# Substitutions in a minibinder against an Hpt domain protein

The target was an Hpt domain protein from Anatilimnocola.

Target sequence: MATIFDYAGSLRRMGNDRGLFQDMILLLREDAPEYLKVIHQSYHAQDYPSLKRAAHTLKGLVLNFGGTRATLAAVALESLANTAEKEPAEKTNIPAAIEELVAAVAELQAALAEHCDEGSSAAPSLPQGSHKSEANKS

Starting binder sequence: QDFDDEGYLRFLLRLEARFLERVEEELAEVGEGDEEAIAKIKRRREEVAKLLLEQFEEHLAESQ

Structure prediction before any mutation:
Amino acid sequence: MATIFDYAGSLRRMGNDRGLFQDMILLLREDAPEYLKVIHQSYHAQDYPSLKRAAHTLKGLVLNFGGTRATLAAVALESLANTAEKEPAEKTNIPAAIEELVAAVAELQAALAEHCDEGSSAAPSLPQGSHKSEANKS
Amino acid sequence: QDFDDEGYLRFLLRLEARFLERVEEELAEVGEGDEEAIAKIKRRREEVAKLLLEQFEEHLAESQ
């Protein structure tokens, strides 16, 4: 299975500061819904410059984690918004690109939540040797 | 144009603010007598500030 995000790489980008990395996860959890809301509102208003800006910002946020799917979805949406600004007929692909970005961000957030456990901060993820019964209780 | 980057700048500033709060707490916990621990915390503060500035500069370069 492809990696949803690059844990070791993104921690390294944060100077291997676990507190900073966890703060980044929490801030993304707070901010990503707001940018997605702006994206939906901008598309509904046919405000492609605002759509492009929001997609660009979300791209930067998810890139910090090495979230390839979310990054590619944001890049695609940004490109479509830029094209729709110049060629309004190209807007027919935007709804599908928004749906993909929403799904990719949701997937990323779910994966990041496993590394931001408020109950245990010392060793939040040891993905091996675990009993499977924990996995079925989401 | 400048408004295109405002959202990302706000995110990085909030991240920096949370980091600086942790630095203040760590300095308070260490106390004034442990000069080596204080110096390490201050160096980490400077390193993180440089990292966040670099990430913002990369964002600006991509927005051009």

All structures and binding effects described here were predicted by computation, and none was measured.

## Contacts around target His56, Asp17 and Leu27

Bearing the H59T substitution, the binder was predicted to bind about as strongly as the starting design, which was retained. His59, on the binder's second helix, had rested against target His56, whereas the shorter threonine made no lasting contact. That contact therefore seemed to contribute little in this setting.

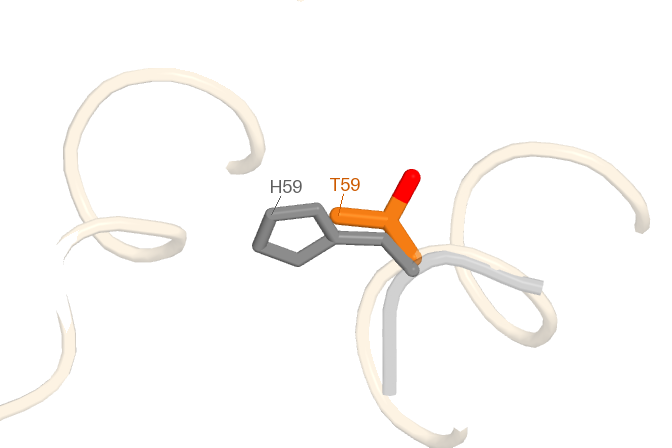
H59T is shown with the old side chain in gray and the new in orange; target residues, otherwise blue, are too distant to be drawn. Here and below, any dashes link polar atoms that lie close in one sampled model; the text follows the consensus of the predictions, so the two can differ.

The effect of R44H was stronger predicted binding, and this variant became the best design so far. On the second helix, binder Arg44 had formed a salt bridge with Asp17 in a target loop. Histidine stayed against Asp17 and hydrogen-bonded to it, suggesting that a compact polar side chain suited this loop better than a long, charged one.

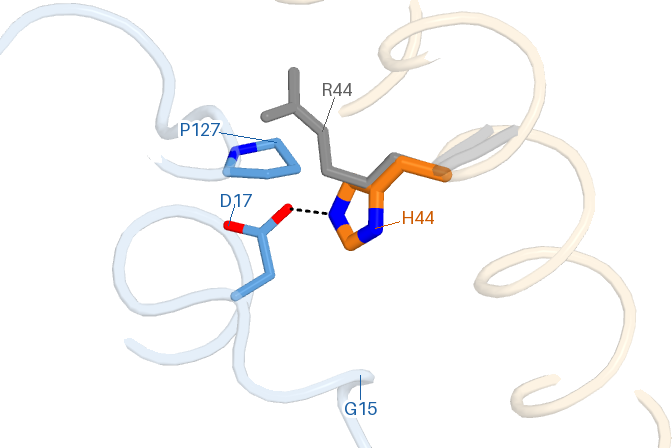
R44H is shown with target Gly15, Asp17 and Pro127.

The next variant combined D5Q and R18Y, both on the first helix: predicted binding worsened greatly, and the pair was discarded. Binder Asp5 had hydrogen-bonded to target His56, while Arg18 had lain along target Asp23 and Leu27 and formed a salt bridge with Glu30. The variant could not be placed reliably on the target. Losing a positive charge beside acidic residues was a plausible cause, although neither substitution was tested alone.

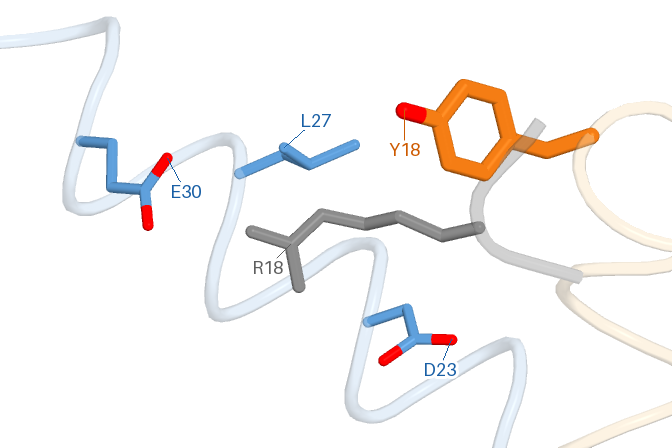
R18Y is overlaid on the earlier design's pose, beside target Asp23, Leu27 and Glu30.

With H44I and H59Y, the binder was expected to bind less strongly, so neither was kept. Isoleucine could not reproduce the hydrogen bond from binder His44 and only grazed target Asp17. Binder Tyr59 reached target Gly60 as well as His56, and the binder shifted, its Arg22 gaining a salt bridge with Asp17. The lost hydrogen bond may have outweighed these additions, but the tyrosine could also have been responsible.

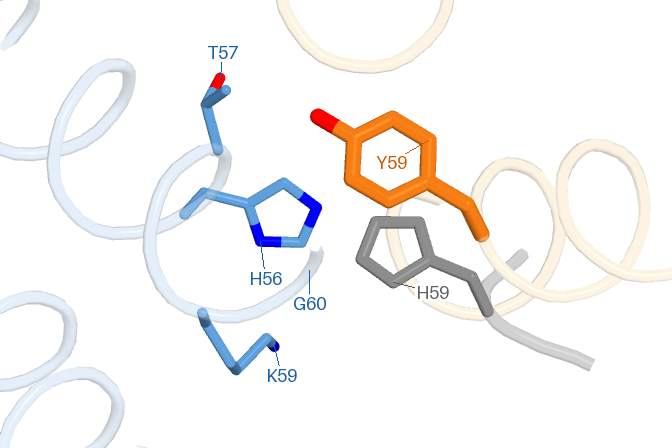
H59Y is shown with target His56, Thr57, Lys59 and Gly60.

The effect of L15V with L52F was weaker modelled binding, and the variant was set aside. At binder position 15, the smaller valine still met target Leu20, Met24 and Leu27 but no longer reached Asp23. At position 52, phenylalanine lay against target Leu20, where leucine had met Met14. Binder Tyr8 and Gln55 also lost their packing against target Asn64 and Arg13, respectively, suggesting that resizing these hydrophobic residues disturbed the neighbouring fit.

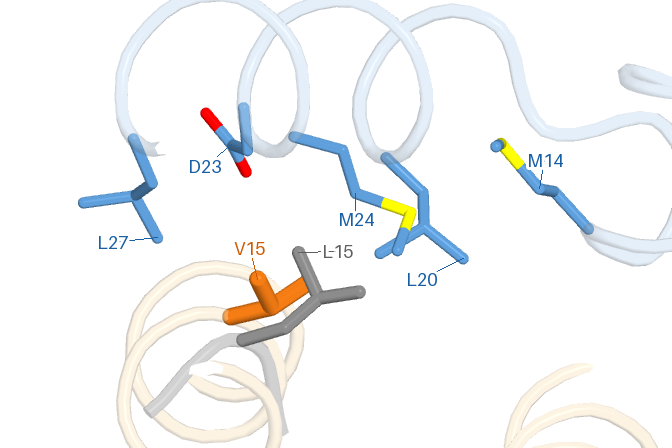
L15V is shown among target Met14, Leu20, Asp23, Met24 and Leu27.

## The first helix and the target's C-terminal tail

For E26A, the computed consequence was improved binding, and the substitution joined R44H in the best design so far. Both glutamate and alanine at this binder position touched target Leu126, so the contacts did not explain the gain. Alanine favors helices and is nonpolar like its leucine neighbour, either of which might have helped.

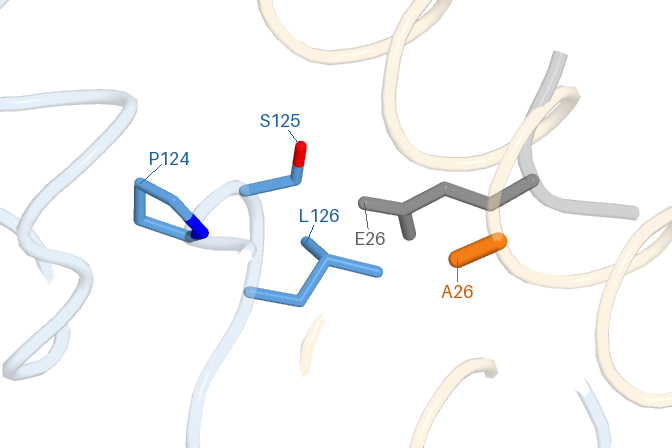
E26A is shown beside target Pro124, Ser125 and Leu126.

Carrying R14Y and L51M, the binder was predicted to bind far less strongly, and both were dropped. Binder Arg14 had lain against target Leu27 and formed salt bridges with Glu30 and Asp31, whereas binder Leu51 had only skimmed the target from Arg12 to Gly15. No dependable bound arrangement emerged. Removing the arginine's charge seemed the likelier cause, though the pairing left this unproven.

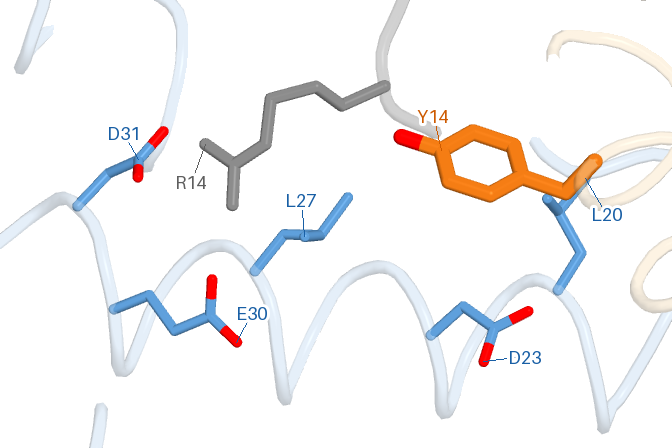
R14Y is overlaid on the earlier design's pose, near target Leu27, Glu30 and Asp31.

The effect of F19I with H59T was much weaker predicted binding, and the best design so far stood. Binder Phe19 had contacted target Leu20 and Leu126, and His59 by now hydrogen-bonded to target His56. The variant's position on the target was uncertain. The earlier tolerance of H59T pointed toward the loss of the phenylalanine ring, but His59 might have mattered more in this background.

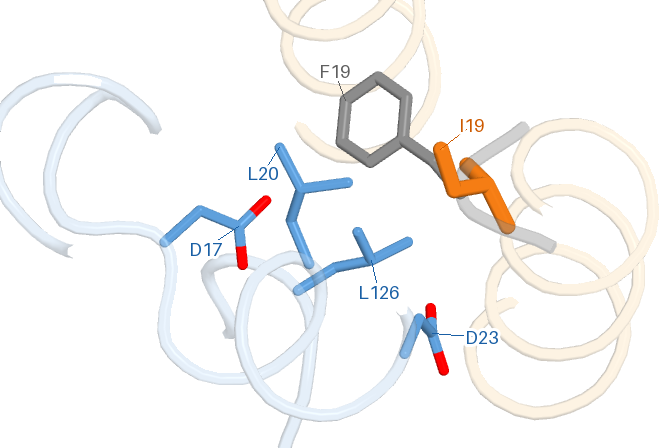
F19I is shown with target Asp17, Leu20, Asp23 and Leu126.

In the case of F11Y, predicted binding held about level, and phenylalanine was retained. Either ring at binder position 11 nestled against target Met24, Leu27 and Leu61, and tyrosine added a hydrogen bond to the Met24 backbone. That bond may only have repaid the cost of moving a hydroxyl from water into a hydrophobic site.

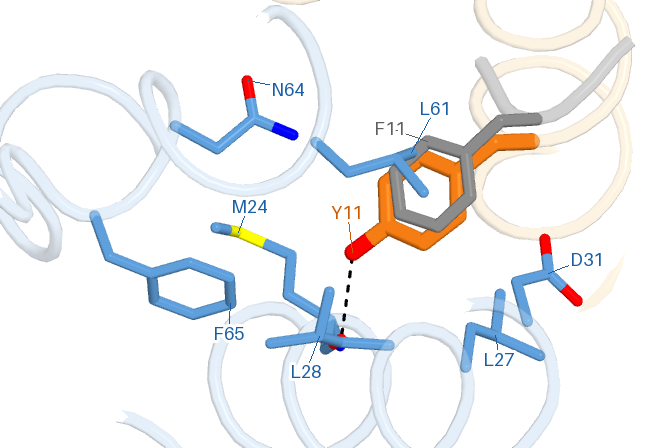
F11Y is shown among target residues including Met24, Leu27 and Leu61.

## The margins of the interface

Bearing F3R and K40R, the binder bound more strongly in the predictions, and both were carried forward. Binder Phe3 had leaned on target His56, while its arginine replacement only brushed Arg53. Binder Lys40 had lacked a consistent partner, and Arg40 made glancing contact with target Gln128 and Lys132. Such marginal contacts did not account for the improvement, and neither substitution could be credited alone.

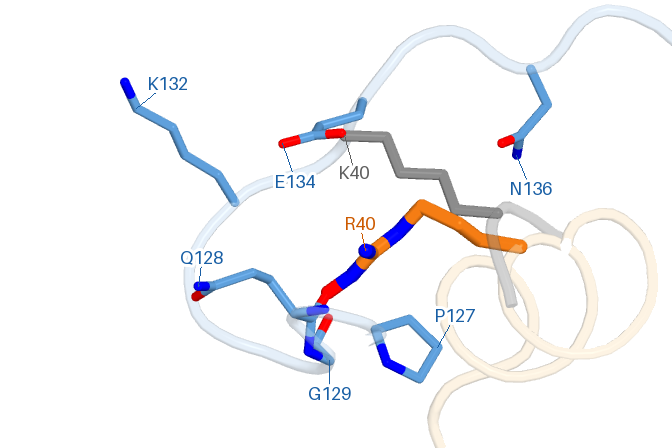
K40R is shown near target tail residues including Gln128 and Lys132.

The expected effect of R43Y was that binding became neither appreciably stronger nor weaker, so arginine stayed. Neither side chain at this position on the binder's second helix engaged the target persistently, which probably explained why so different a residue was tolerated.

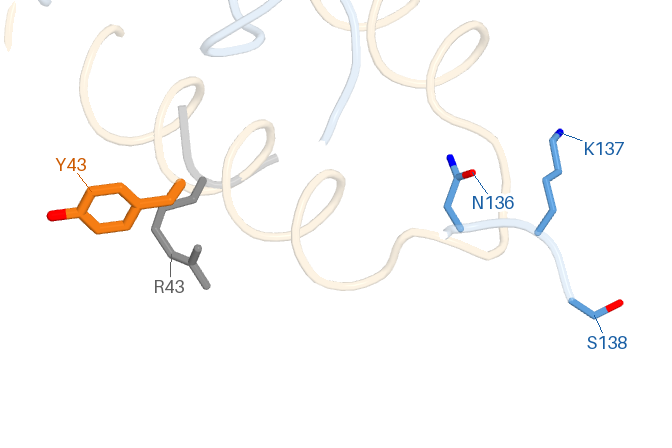
R43Y is shown with target Asn136, Lys137 and Ser138.

## Contacts around target Arg13, Asn64 and Asp23

E25A and Q55M were examined together: modelled binding improved, making this the best design so far. Binder position 25 had no regular target partner before or after. Binder Gln55 had touched target Arg13 and hydrogen-bonded to its backbone, whereas methionine settled against target Met14. Binder Leu51 also took over from Leu52 in contacting Met14. Better hydrophobic packing may have helped, as may a helix stabilized by alanine.

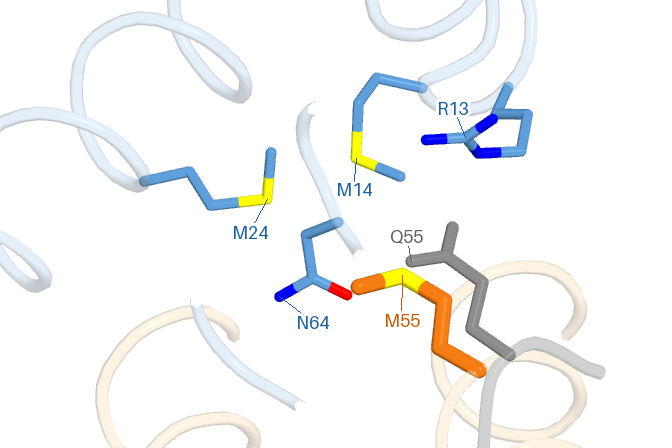
Q55M is shown with target Arg13, Met14, Met24 and Asn64.

With R3W and Y8N, the binder was predicted to hold the target less strongly, and the pair was rejected. Tryptophan gave up the contact between binder Arg3 and target Arg53. Binder Tyr8 had covered target Gly60, Leu61 and Asn64 and hydrogen-bonded to Asn64, but asparagine scarcely reached the surface. Binder His59 also lost its hold on target His56. A large ring probably suited the space beside the glycine, although its contribution was not isolated.

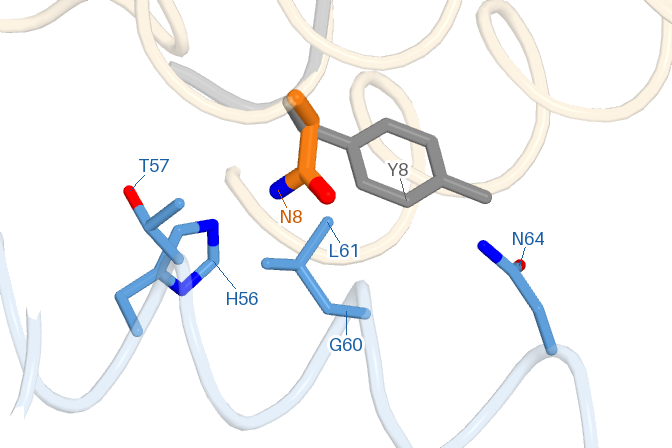
Y8N is shown with target His56, Thr57, Gly60, Leu61 and Asn64.

The computed effect of D5Y was little change in binding, and it was not adopted. The hydrogen bond from binder Asp5 to target His56 disappeared, and tyrosine found no stable partner. Binder Asp4 lost contact with target Arg53, and binder Arg18 lost its salt bridge with target Asp23. Asp5 thus appeared dispensable, hinting that R18Y had been the more damaging half of its pairing with D5Q.

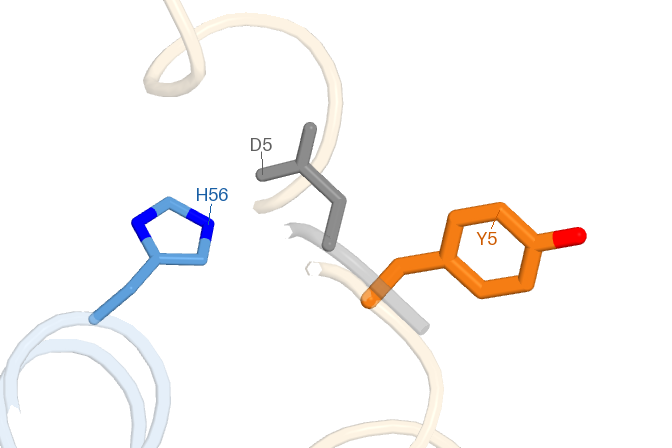
D5Y is shown beside target His56.

For A49E together with L51E, the predicted consequence was better binding, and both were kept. Binder position 49 remained without a lasting contact. At position 51, leucine had touched target Met14, while glutamate lay along target Arg13 and formed a salt bridge with it. The binder also shifted, bringing its Arg40, His44 and Met55 against target His131, Gly15 and Arg13, respectively. Charge pairing offered a reasonable explanation, though it could not be separated from the shift or from A49E.

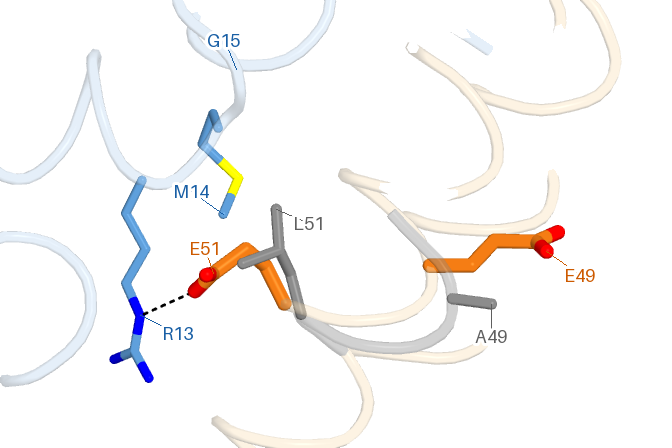
L51E and A49E are shown with target Arg13, Met14 and Gly15.

Bearing R22Y, the binder was expected to bind far less strongly, and arginine was retained. Binder Arg22 had rested on target Gly19 and formed a salt bridge with Asp23; with tyrosine, no trustworthy complex was obtained. Because this substitution stood alone, the loss could be assigned to position 22, where a neutral, bulky ring presumably failed to match the charge or shape of the site.

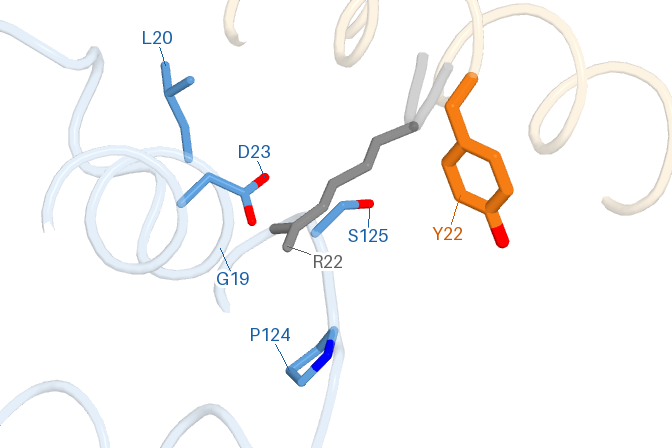
R22Y is overlaid on the earlier design's pose, near target Gly19, Leu20 and Asp23.

## The interface as a whole

The best design overall carried F3R, E25A, E26A, K40R, R44H, A49E, L51E and Q55M. It was predicted to bind far better than the starting design, with a confidently modelled interface.

Final binder sequence: QDRDDEGYLRFLLRLEARFLERVEAALAEVGEGDEEAIARIKRHREEVEKELLEMFEEHLAESQ

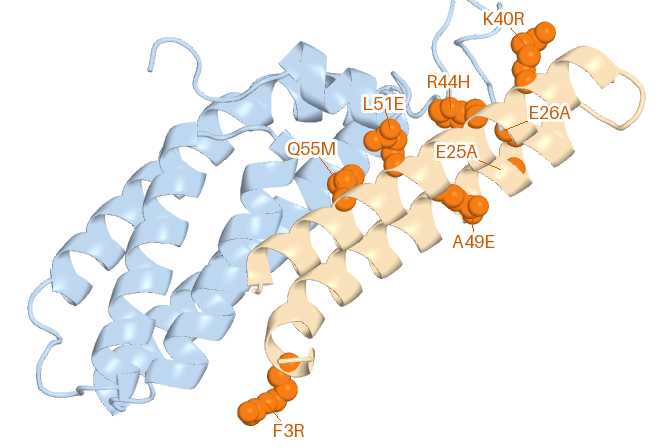
The final complex is shown with the target in pale blue, the binder in pale orange and the substituted side chains as orange spheres.

On the binder's first helix, the predictions favored keeping arginines at positions 14, 18 and 22, facing the target's acidic Asp23, Glu30 and Asp31. Beside them, binder Phe11, Leu15 and Phe19 covered the hydrophobic surface of target Leu20, Met24, Leu27 and Leu61, while binder Tyr8 supplied a ring over target Gly60 and a hydrogen bond to Asn64. On the second helix, they favored histidine at position 44 against target Asp17 and, on the evidence of paired substitutions, glutamate at 51 and methionine at 55 beside target Arg13 and Met14. Alanine was preferred to glutamate at binder position 26, whereas tyrosine at 5, 11 or 43 offered no advantage.

The predictions argued most strongly against replacing the arginines at 14, 18 or 22 with tyrosine, although only R22Y was tested alone. They also disfavored variants that shortened the side chains at 8, 15 or 19 or placed isoleucine at 44, each of which came with a second substitution. Overall, they favored a binder with large hydrophobic side chains at the centre, flanked by charged and polar residues complementary to the target's own.